An arginine on a strand of the bacterial flagellar protein FlbD marks this binding site, which also takes in two lysines, several hydrophobic side chains and a loop aspartate. The binder is a 123-residue nanobody. All structures and binding outcomes here are computational estimates, and none has been measured.

Target sequence: MIRLTRLNGTEFYLNPELIQSVERTPDTVVTLINDKKLVVRESPEVIRERYIEYRRQISQPLFTNQDR

Starting nanobody: QVQLVESGGGLVQAGGSLRLSCAASGSISSIDSMGWYRQAPGKERELVAAIYFSGSTKYADSVKGRFTISRDNAKNTVYLQMNSLKPEDTAVYYCNFRLVESYPDYDRFVDYWGKGTPVTVSS

The two are predicted to dock like this:
Amino acid sequence: MIRLTRLNGTEFYLNPELIQSVERTPDTVVTLINDKKLVVRESPEVIRERYIEYRRQISQPLFTNQDR
Amino acid sequence: QVQLVESGGGLVQAGGSLRLSCAASGSISSIDSMGWYRQAPGKERELVAAIYFSGSTKYADSVKGRFTISRDNAKNTVYLQMNSLKPEDTAVYYCNFRLVESYPDYDRFVDYWGKGTPVTVSS
Repeated sequence: MIRLTRLNGTEFYLNPELIQSVERTPDTVVTLINDKKLVVRESPEVIRERYIEYRRQISQPLFTNQDR
Repeated sequence: QVQLVESGGGLVQAGGSLRLSCAASGSISSIDSMGWYRQAPGKERELVAAIYFSGSTKYADSVKGRFTISRDNAKNTVYLQMNSLKPEDTAVYYCNFRLVESYPDYDRFVDYWGKGTPVTVSS
């Protein structure tokens, strides 16, 4: 899940695998795979960074003890 | 329902200044952008200036450096400061608000337009 903010300030979590595209118009419009749109406060660059971090987190072993 | 009320137009000499105002009333949802368009007789309506939720602005090339868009979010009001006016700026000026209607799982844009305020710039 990545955290995003609707234009009205309401925060929500989105499964980023549901994203079809992210456009700057200059405000950010997220188009989902079902063609629904969300207008969000975060920039496309911030969304990209949050997706990359999401992918890093889901690839980590659950039982690692490196940081004990 | 949203109503837009424009003010500040009129007759001015070339080189002069005018300040347009446009206030929105009614049920105001989130505002994606506010802007000014103009239409001269026999021409298509063109964008003059826009200000977006982020504070980013856009100007037509013909008005850059002369016109300044600004807003007062508390009053749901957009302004256009028009300096160094030229006869070519003569047109009817329309304000536009683009609102966002939020539903649980999607958003939709809704545009509102003012009735227009005439600006005449004489030589």

Numbering is sequential along each chain, without an antibody scheme. Each mutant is made from, and compared with, the best design so far, called the template. Edited residues always belong to the nanobody, and their contact partners to FlbD.

## Position 99

The first edit is leucine 99 to alanine, at a CDR3 residue with no consistent target contact. Predicted binding is about the same, and the template stays. Alanine makes no lasting contact either, and the binder's Phe109 loses touch with FlbD's Val29 at no evident cost.

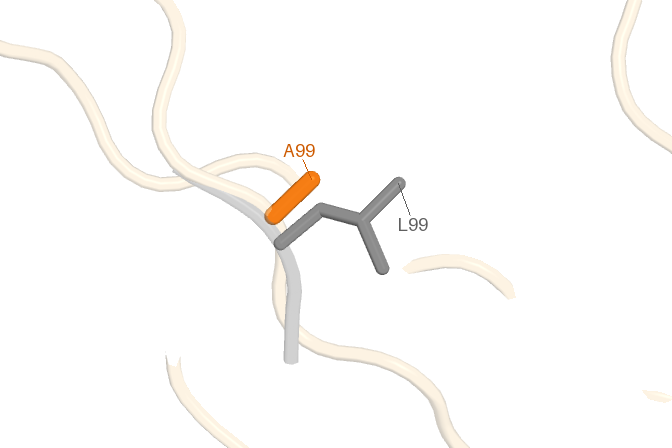
Leucine 99 to alanine, with no target residue near enough to draw; close-ups show old side chains in gray, new ones in orange and target residues in blue. Here and below, any dashes link polar atoms that lie close in one sampled model; some don't hold up in repeat predictions, and the text doesn't count them.

## Positions 53 and 54

In CDR2, phenylalanine 53 to isoleucine accompanies serine 54 to glycine. Phe53 rests against the target's Leu7 and Arg41, while Ser54 grazes Asp27. The mutant is predicted to bind much more weakly and is dropped. It cannot be placed reliably on FlbD. Losing the flat ring or loosening the loop with glycine could be responsible.

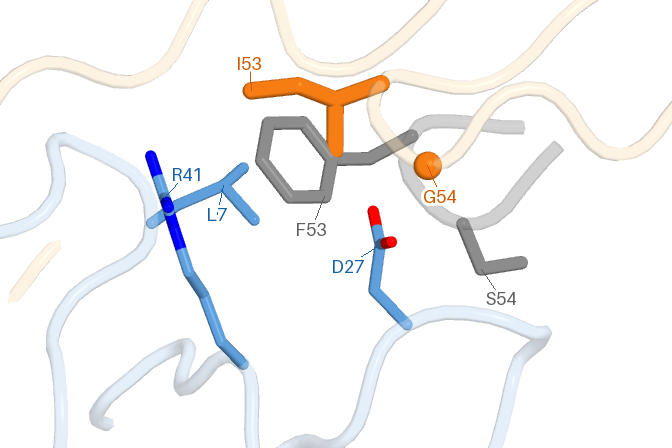
Phenylalanine 53 to isoleucine and serine 54 to glycine, with target Leu7, Asp27 and Arg41.

## Positions 32 and 104

Aspartate 32 to alanine in CDR1 is paired with proline 104 to arginine in CDR3. Asp32 lies against the target's like-charged Asp27, and the Pro104 backbone hydrogen-bonds to Arg6. Predicted to bind more tightly, this mutant becomes the template. Ala32 only brushes Leu7 and Asp27, and Arg104 keeps the backbone bond. Relief of charge repulsion is plausible, though this pair does not separate the edits.

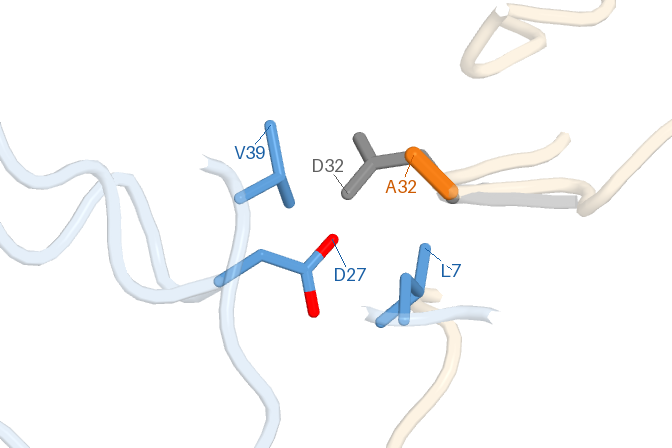
Aspartate 32 to alanine, with target Leu7, Asp27 and Val39.

## Positions 52 and 106

Tyrosine 52 to glycine in CDR2 comes with tyrosine 106 to arginine in CDR3. Tyr52 covers the target's Pro26, while Tyr106 leans on Lys36 and bonds to Arg6 through its backbone. Predicted binding is far weaker, so neither edit is kept. The model finds no dependable binding position. Glycine may leave Pro26 bare, and arginine may be repelled by Arg6 and Lys36.

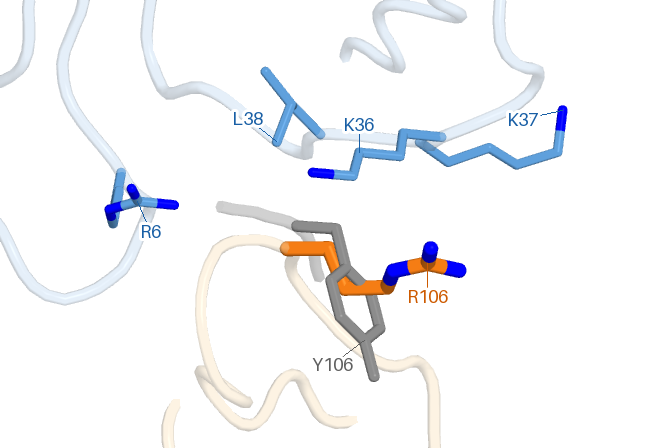
Tyrosine 106 to arginine, with target Arg6, Lys36, Lys37 and Leu38.

## Positions 30 and 106

Serine 30 to methionine changes a CDR1 residue touching the target's Leu7, and tyrosine 106 to aspartate changes the ring beside Lys36. The mutant is predicted to bind more weakly and is set aside. Met30 reaches Leu7 and Asn8, while Asp106 still touches Lys36 and bonds to the Lys37 backbone. Binder residues 103, 104 and 106 lose their backbone bonds to Arg6, and Arg104 turns to Lys36. This apparent shift of CDR3 may outweigh any charge attraction.

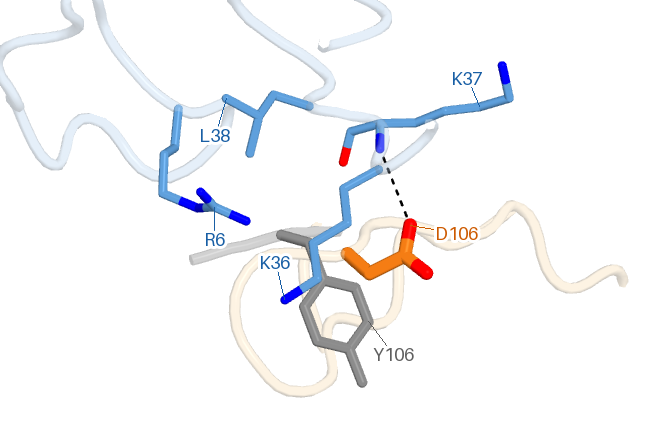
Tyrosine 106 to aspartate, with target Arg6, Lys36, Lys37 and Leu38.

## Position 99 again

Leucine 99 to alanine is repeated on the current template, where the leucine still has no stable partner. Predicted binding is again essentially unchanged, and leucine stays. Alanine also remains clear of FlbD, which likely explains the indifference.

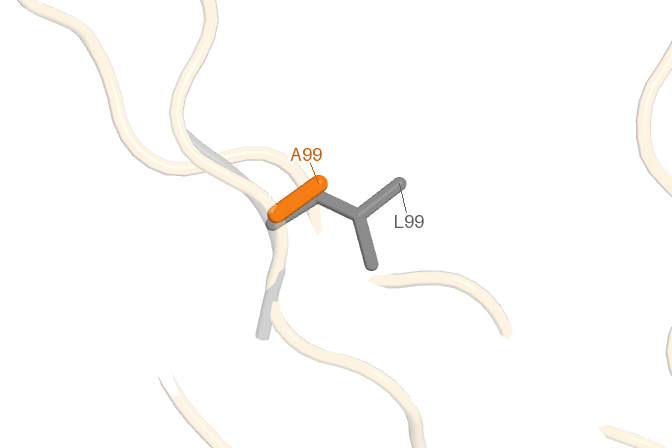
Leucine 99 to alanine, with no target residue within drawing range.

## Position 30

Serine 30 to valine alters the side chain next to the target's Leu7. This mutant is predicted to bind more tightly and replaces the template. Val30 contacts both Leu7 and Asn8, and the binder's Phe109 now reaches Asp27. A compact nonpolar group probably suits the leucine better than a hydroxyl does.

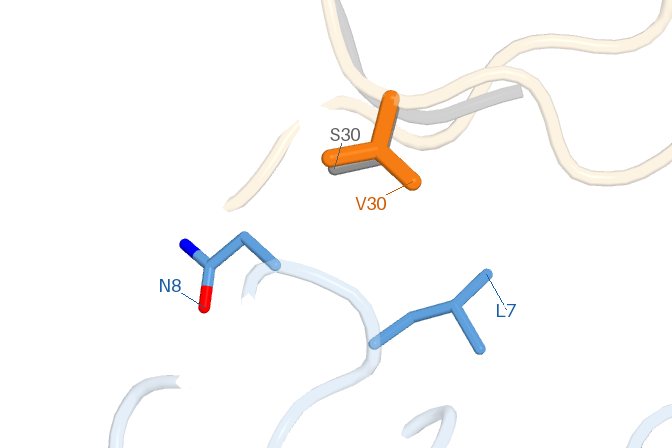
Serine 30 to valine, with target Leu7 and Asn8.

## Positions 100 and 109

Valine 100 to methionine and phenylalanine 109 to valine both lie in CDR3. Val100 touches the target's Val39, and Phe109 spans Asp27, Val29 and Val39. The pair is predicted to bind much more weakly and is discarded. No convincing complex emerges. Methionine may crowd the patch around Val39, or valine may be too short to cover it.

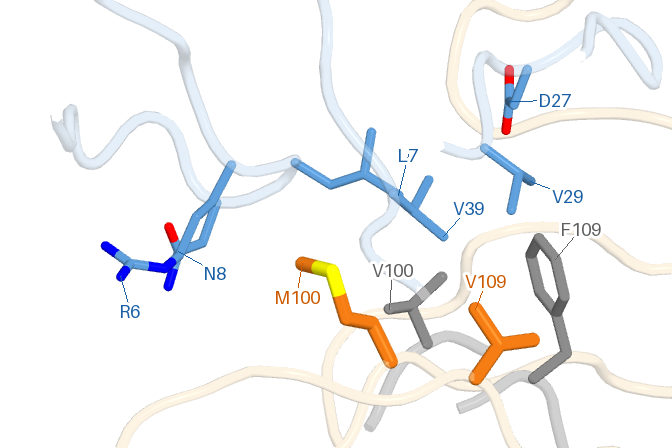
Valine 100 to methionine and phenylalanine 109 to valine, with target residues including Asp27, Val29 and Val39.

## Position 107

Aspartate 107 to asparagine removes a CDR3 charge. Asp107 forms a salt bridge with the target's Arg6, pairs backbone to backbone with Lys37, bonds to the Val39 backbone and lies against Leu38 and Val39. Far weaker binding is predicted, and the template stands. The mutant's position on FlbD is uncertain. Because asparagine is nearly the same shape, the charged carboxylate is probably what anchors the loop.

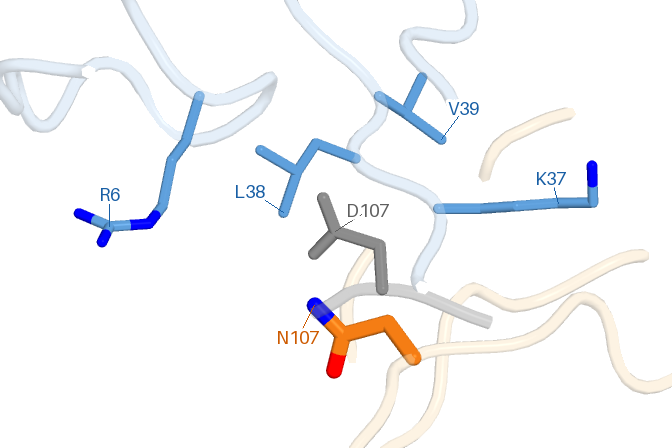
Aspartate 107 to asparagine, with target Arg6, Lys37, Leu38 and Val39.

## Positions 53 and 104

Phenylalanine 53 to leucine replaces the ring on the target's Leu7 and Arg41, and arginine 104 to tyrosine changes a residue whose backbone bonds to Arg6. The mutant is predicted to bind much more weakly and is not retained. It has no trustworthy placement. As with isoleucine, an aliphatic group may substitute poorly for the ring, but both cases include a second edit.

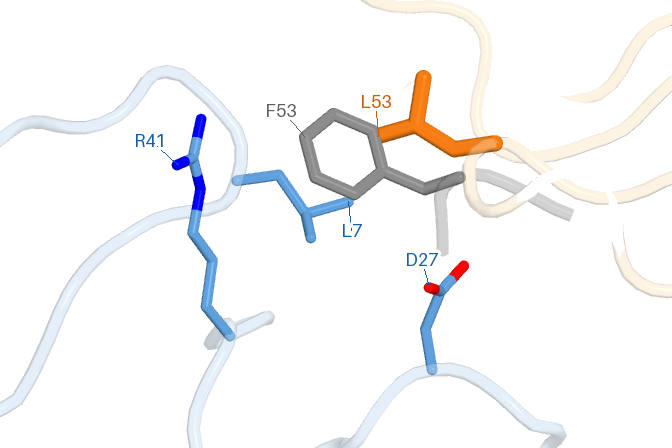
Phenylalanine 53 to leucine, with target Leu7, Asp27 and Arg41.

## Position 103

Tyrosine 103 to phenylalanine removes the hydroxyl from a CDR3 residue that meets the target's Arg6 through its backbone. Predicted binding is much the same, so tyrosine remains. Phe103 preserves the backbone bond, suggesting that the hydroxyl contributes little.

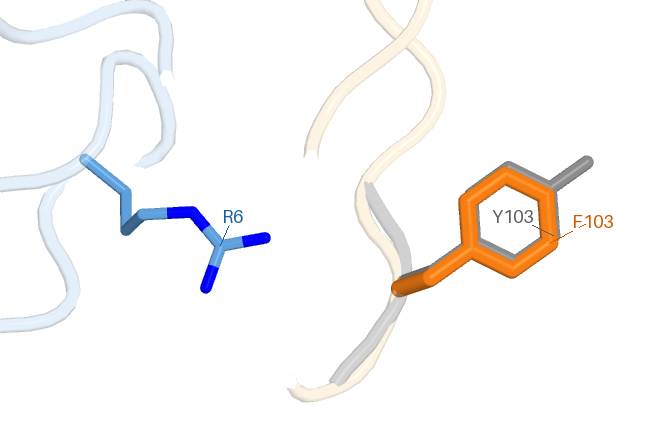
Tyrosine 103 to phenylalanine, with target Arg6.

## Positions 32 and 106

Alanine 32 to tyrosine is combined with tyrosine 106 to aspartate. Ala32 skims the target's Leu7 and Asp27, while Tyr106 engages Arg6 and Lys36. This combination is predicted to bind far more weakly and is dropped. Tyr32 hydrogen-bonds to Thr25 and contacts Asp27 and Val39, and Asp106 again bonds to the Lys37 backbone. Binder residues 103 and 106 release Arg6, and Phe109 leaves Asp27, so the new contacts may displace better ones.

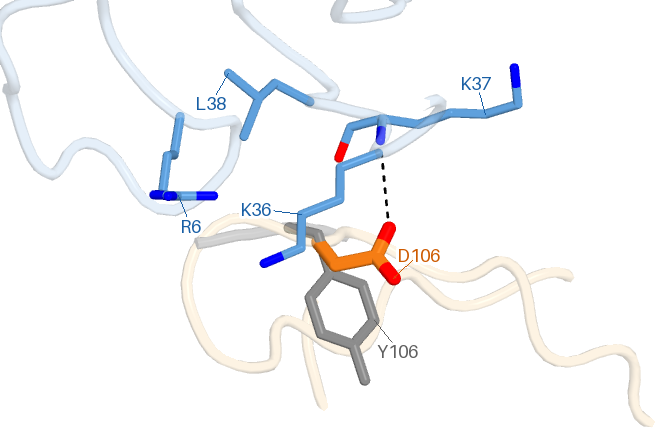
Tyrosine 106 to aspartate, with target Arg6, Lys36, Lys37 and Leu38.

## Positions 106 and 109

Tyrosine 106 to aspartate and phenylalanine 109 to asparagine replace the rings on the target's Lys36 and on its Asp27, Val29 and Val39, respectively. Predicted binding is much weaker, leaving the template unchanged. The model cannot settle on a bound arrangement. Small polar groups probably cover these surfaces poorly, though either edit could dominate.

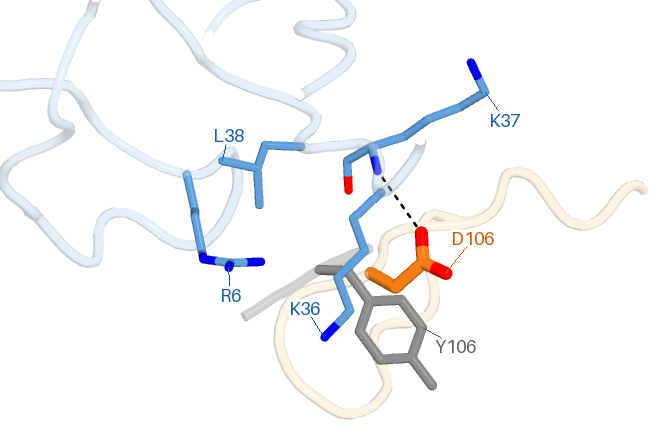
Tyrosine 106 to aspartate, with target Arg6, Lys36, Lys37 and Leu38.

## Positions 106 and 109 again

The same rings, beside the target's Lys36 and Val39, undergo the edits tyrosine 106 to arginine and phenylalanine 109 to leucine. The mutant is predicted to bind much more weakly and is discarded. Its placement is also unreliable. Leucine stays hydrophobic but lacks the ring's reach, and arginine adds positive charge near a basic patch; either might explain the result.

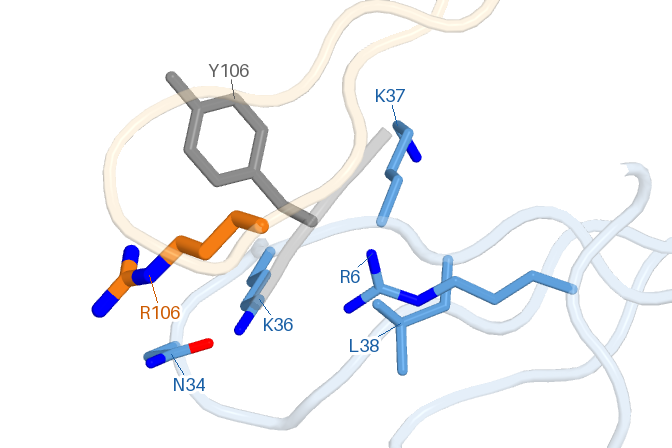
Tyrosine 106 to arginine, with target Arg6, Asn34, Lys36, Lys37 and Leu38.

## Position 109

Phenylalanine 109 to tyrosine adds a hydroxyl to the ring lying across the target's Asp27, Val29 and Val39. Tighter binding is predicted, and the mutant becomes the template. Tyr109 gives up Val29 but stays on Val39 and hydrogen-bonds to Asp27. It likely benefits from serving both a nonpolar and an acidic neighbor.

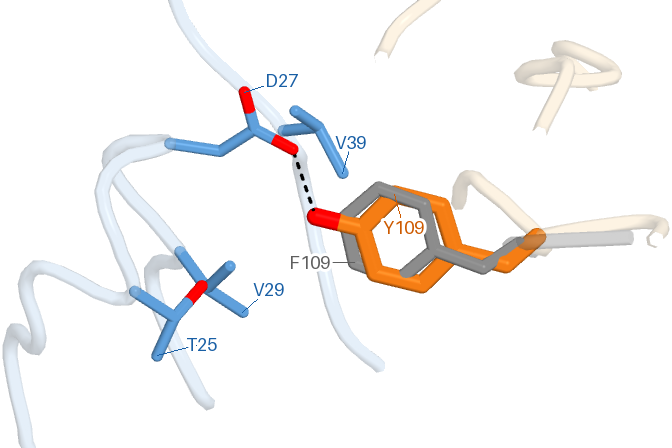
Phenylalanine 109 to tyrosine, with target Thr25, Asp27, Val29 and Val39.

## Position 32

Alanine 32 to aspartate restores the starting residue where alanine lightly touches the target's Leu7 and Asp27. The mutant is predicted to bind far more weakly, so alanine stays. Asp32 again sits near the like charge of Asp27, and the binder's Tyr109 loses its bond to that residue. This single edit supports charge relief as a reason for the earlier gain.

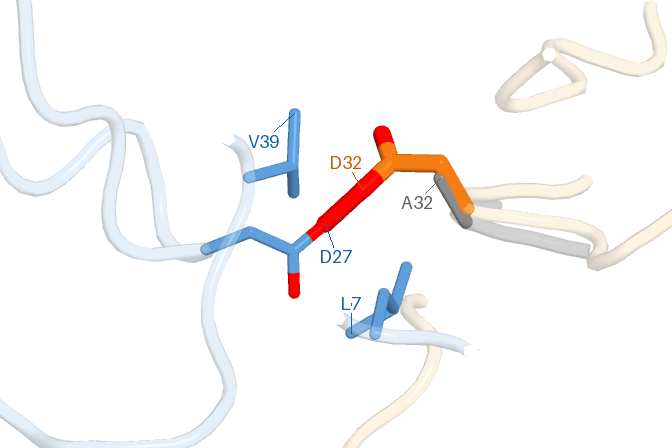
Alanine 32 to aspartate, with target Leu7, Asp27 and Val39.

## Position 32 again

Alanine 32 to tyrosine now acts alone on the small residue near the target's Leu7 and Asp27. Much weaker binding is predicted, and the edit is not kept. Tyr32 contacts Leu7, Asp27 and Val39 and hydrogen-bonds to Thr25, yet the bond from the binder's Tyr109 to Asp27 disappears. The bulky ring probably competes with residue 109 for space.

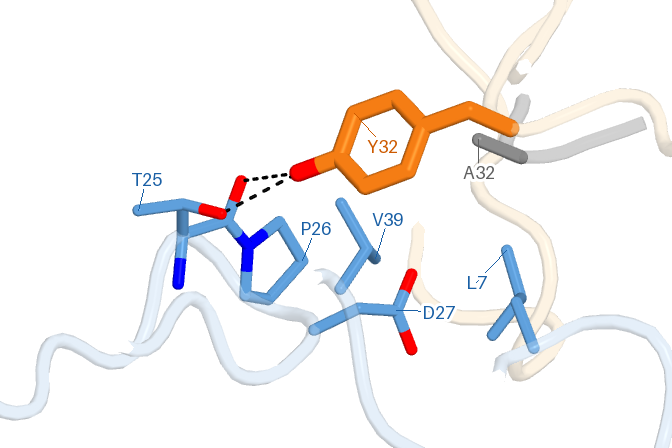
Alanine 32 to tyrosine, with target Leu7, Thr25, Pro26, Asp27 and Val39.

## Positions 52 and 106 again

Tyrosine 52 to tryptophan changes the ring on the target's Pro26, and tyrosine 106 to histidine changes the residue meeting Arg6 and Lys36. The mutant is predicted to bind more tightly and becomes the template. Both new residues keep the old contacts, while the binder's Ser56 now touches Pro26 and its Asp105 settles against Lys36. The broader tryptophan may cover proline better, and the smaller histidine may make room for Asp105, but neither edit is isolated.

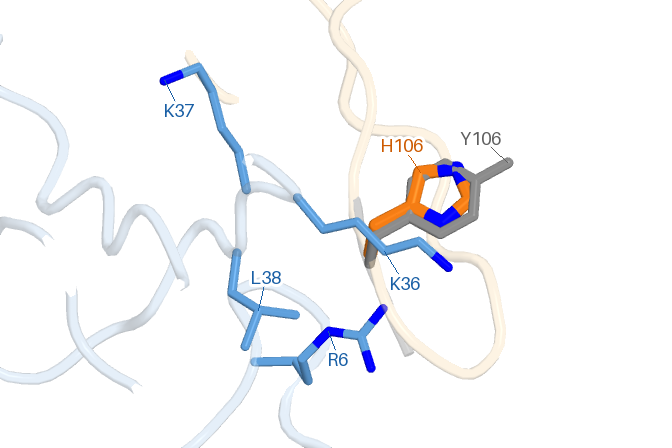
Tyrosine 106 to histidine, with target Arg6, Lys36, Lys37 and Leu38.

## The resulting design

The best design carries Val30, Ala32, Trp52, Arg104, His106 and Tyr109. It is predicted to bind much more tightly than the starting nanobody, and its interface is modelled with confidence.

Final sequence: QVQLVESGGGLVQAGGSLRLSCAASGSISVIASMGWYRQAPGKERELVAAIWFSGSTKYADSVKGRFTISRDNAKNTVYLQMNSLKPEDTAVYYCNFRLVESYRDHDRYVDYWGKGTPVTVSS

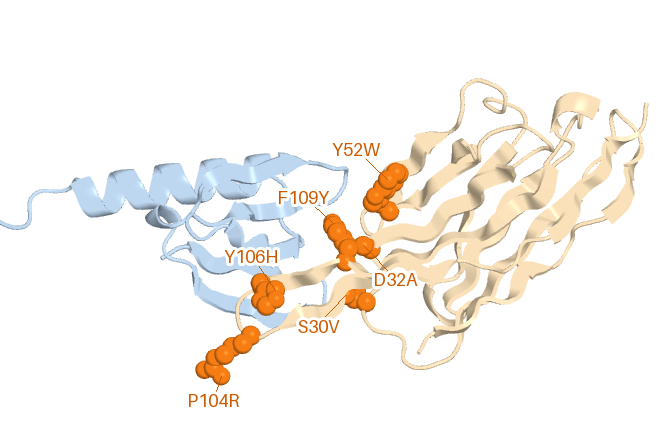
The final complex, with FlbD pale blue, the nanobody pale orange and side chains that differ from the start as orange spheres.

## What FlbD wants from a binder

The predictions favor a CDR3 anchored on FlbD's basic strands. The binder's Asp107 forms a salt bridge with Arg6 and bonds to the backbone of Lys37 and Val39, Asp105 pairs with Lys36, and the backbone at positions 103 and 106 holds Arg6. Around this anchor they favor tyrosine at 109 to link Val39 and Asp27, valine at 30 beside Leu7, and a small neutral residue at 32. Rings also appear preferable at 52 against Pro26, at 53 against Leu7 and Arg41, and at 106 against Lys36, although that evidence comes from paired edits.

The predictions argue against neutralizing Asp107 or placing an acid or a bulky ring at 32. Less certainly, they disfavor aspartate or arginine at 106 and loss of the ring at 109.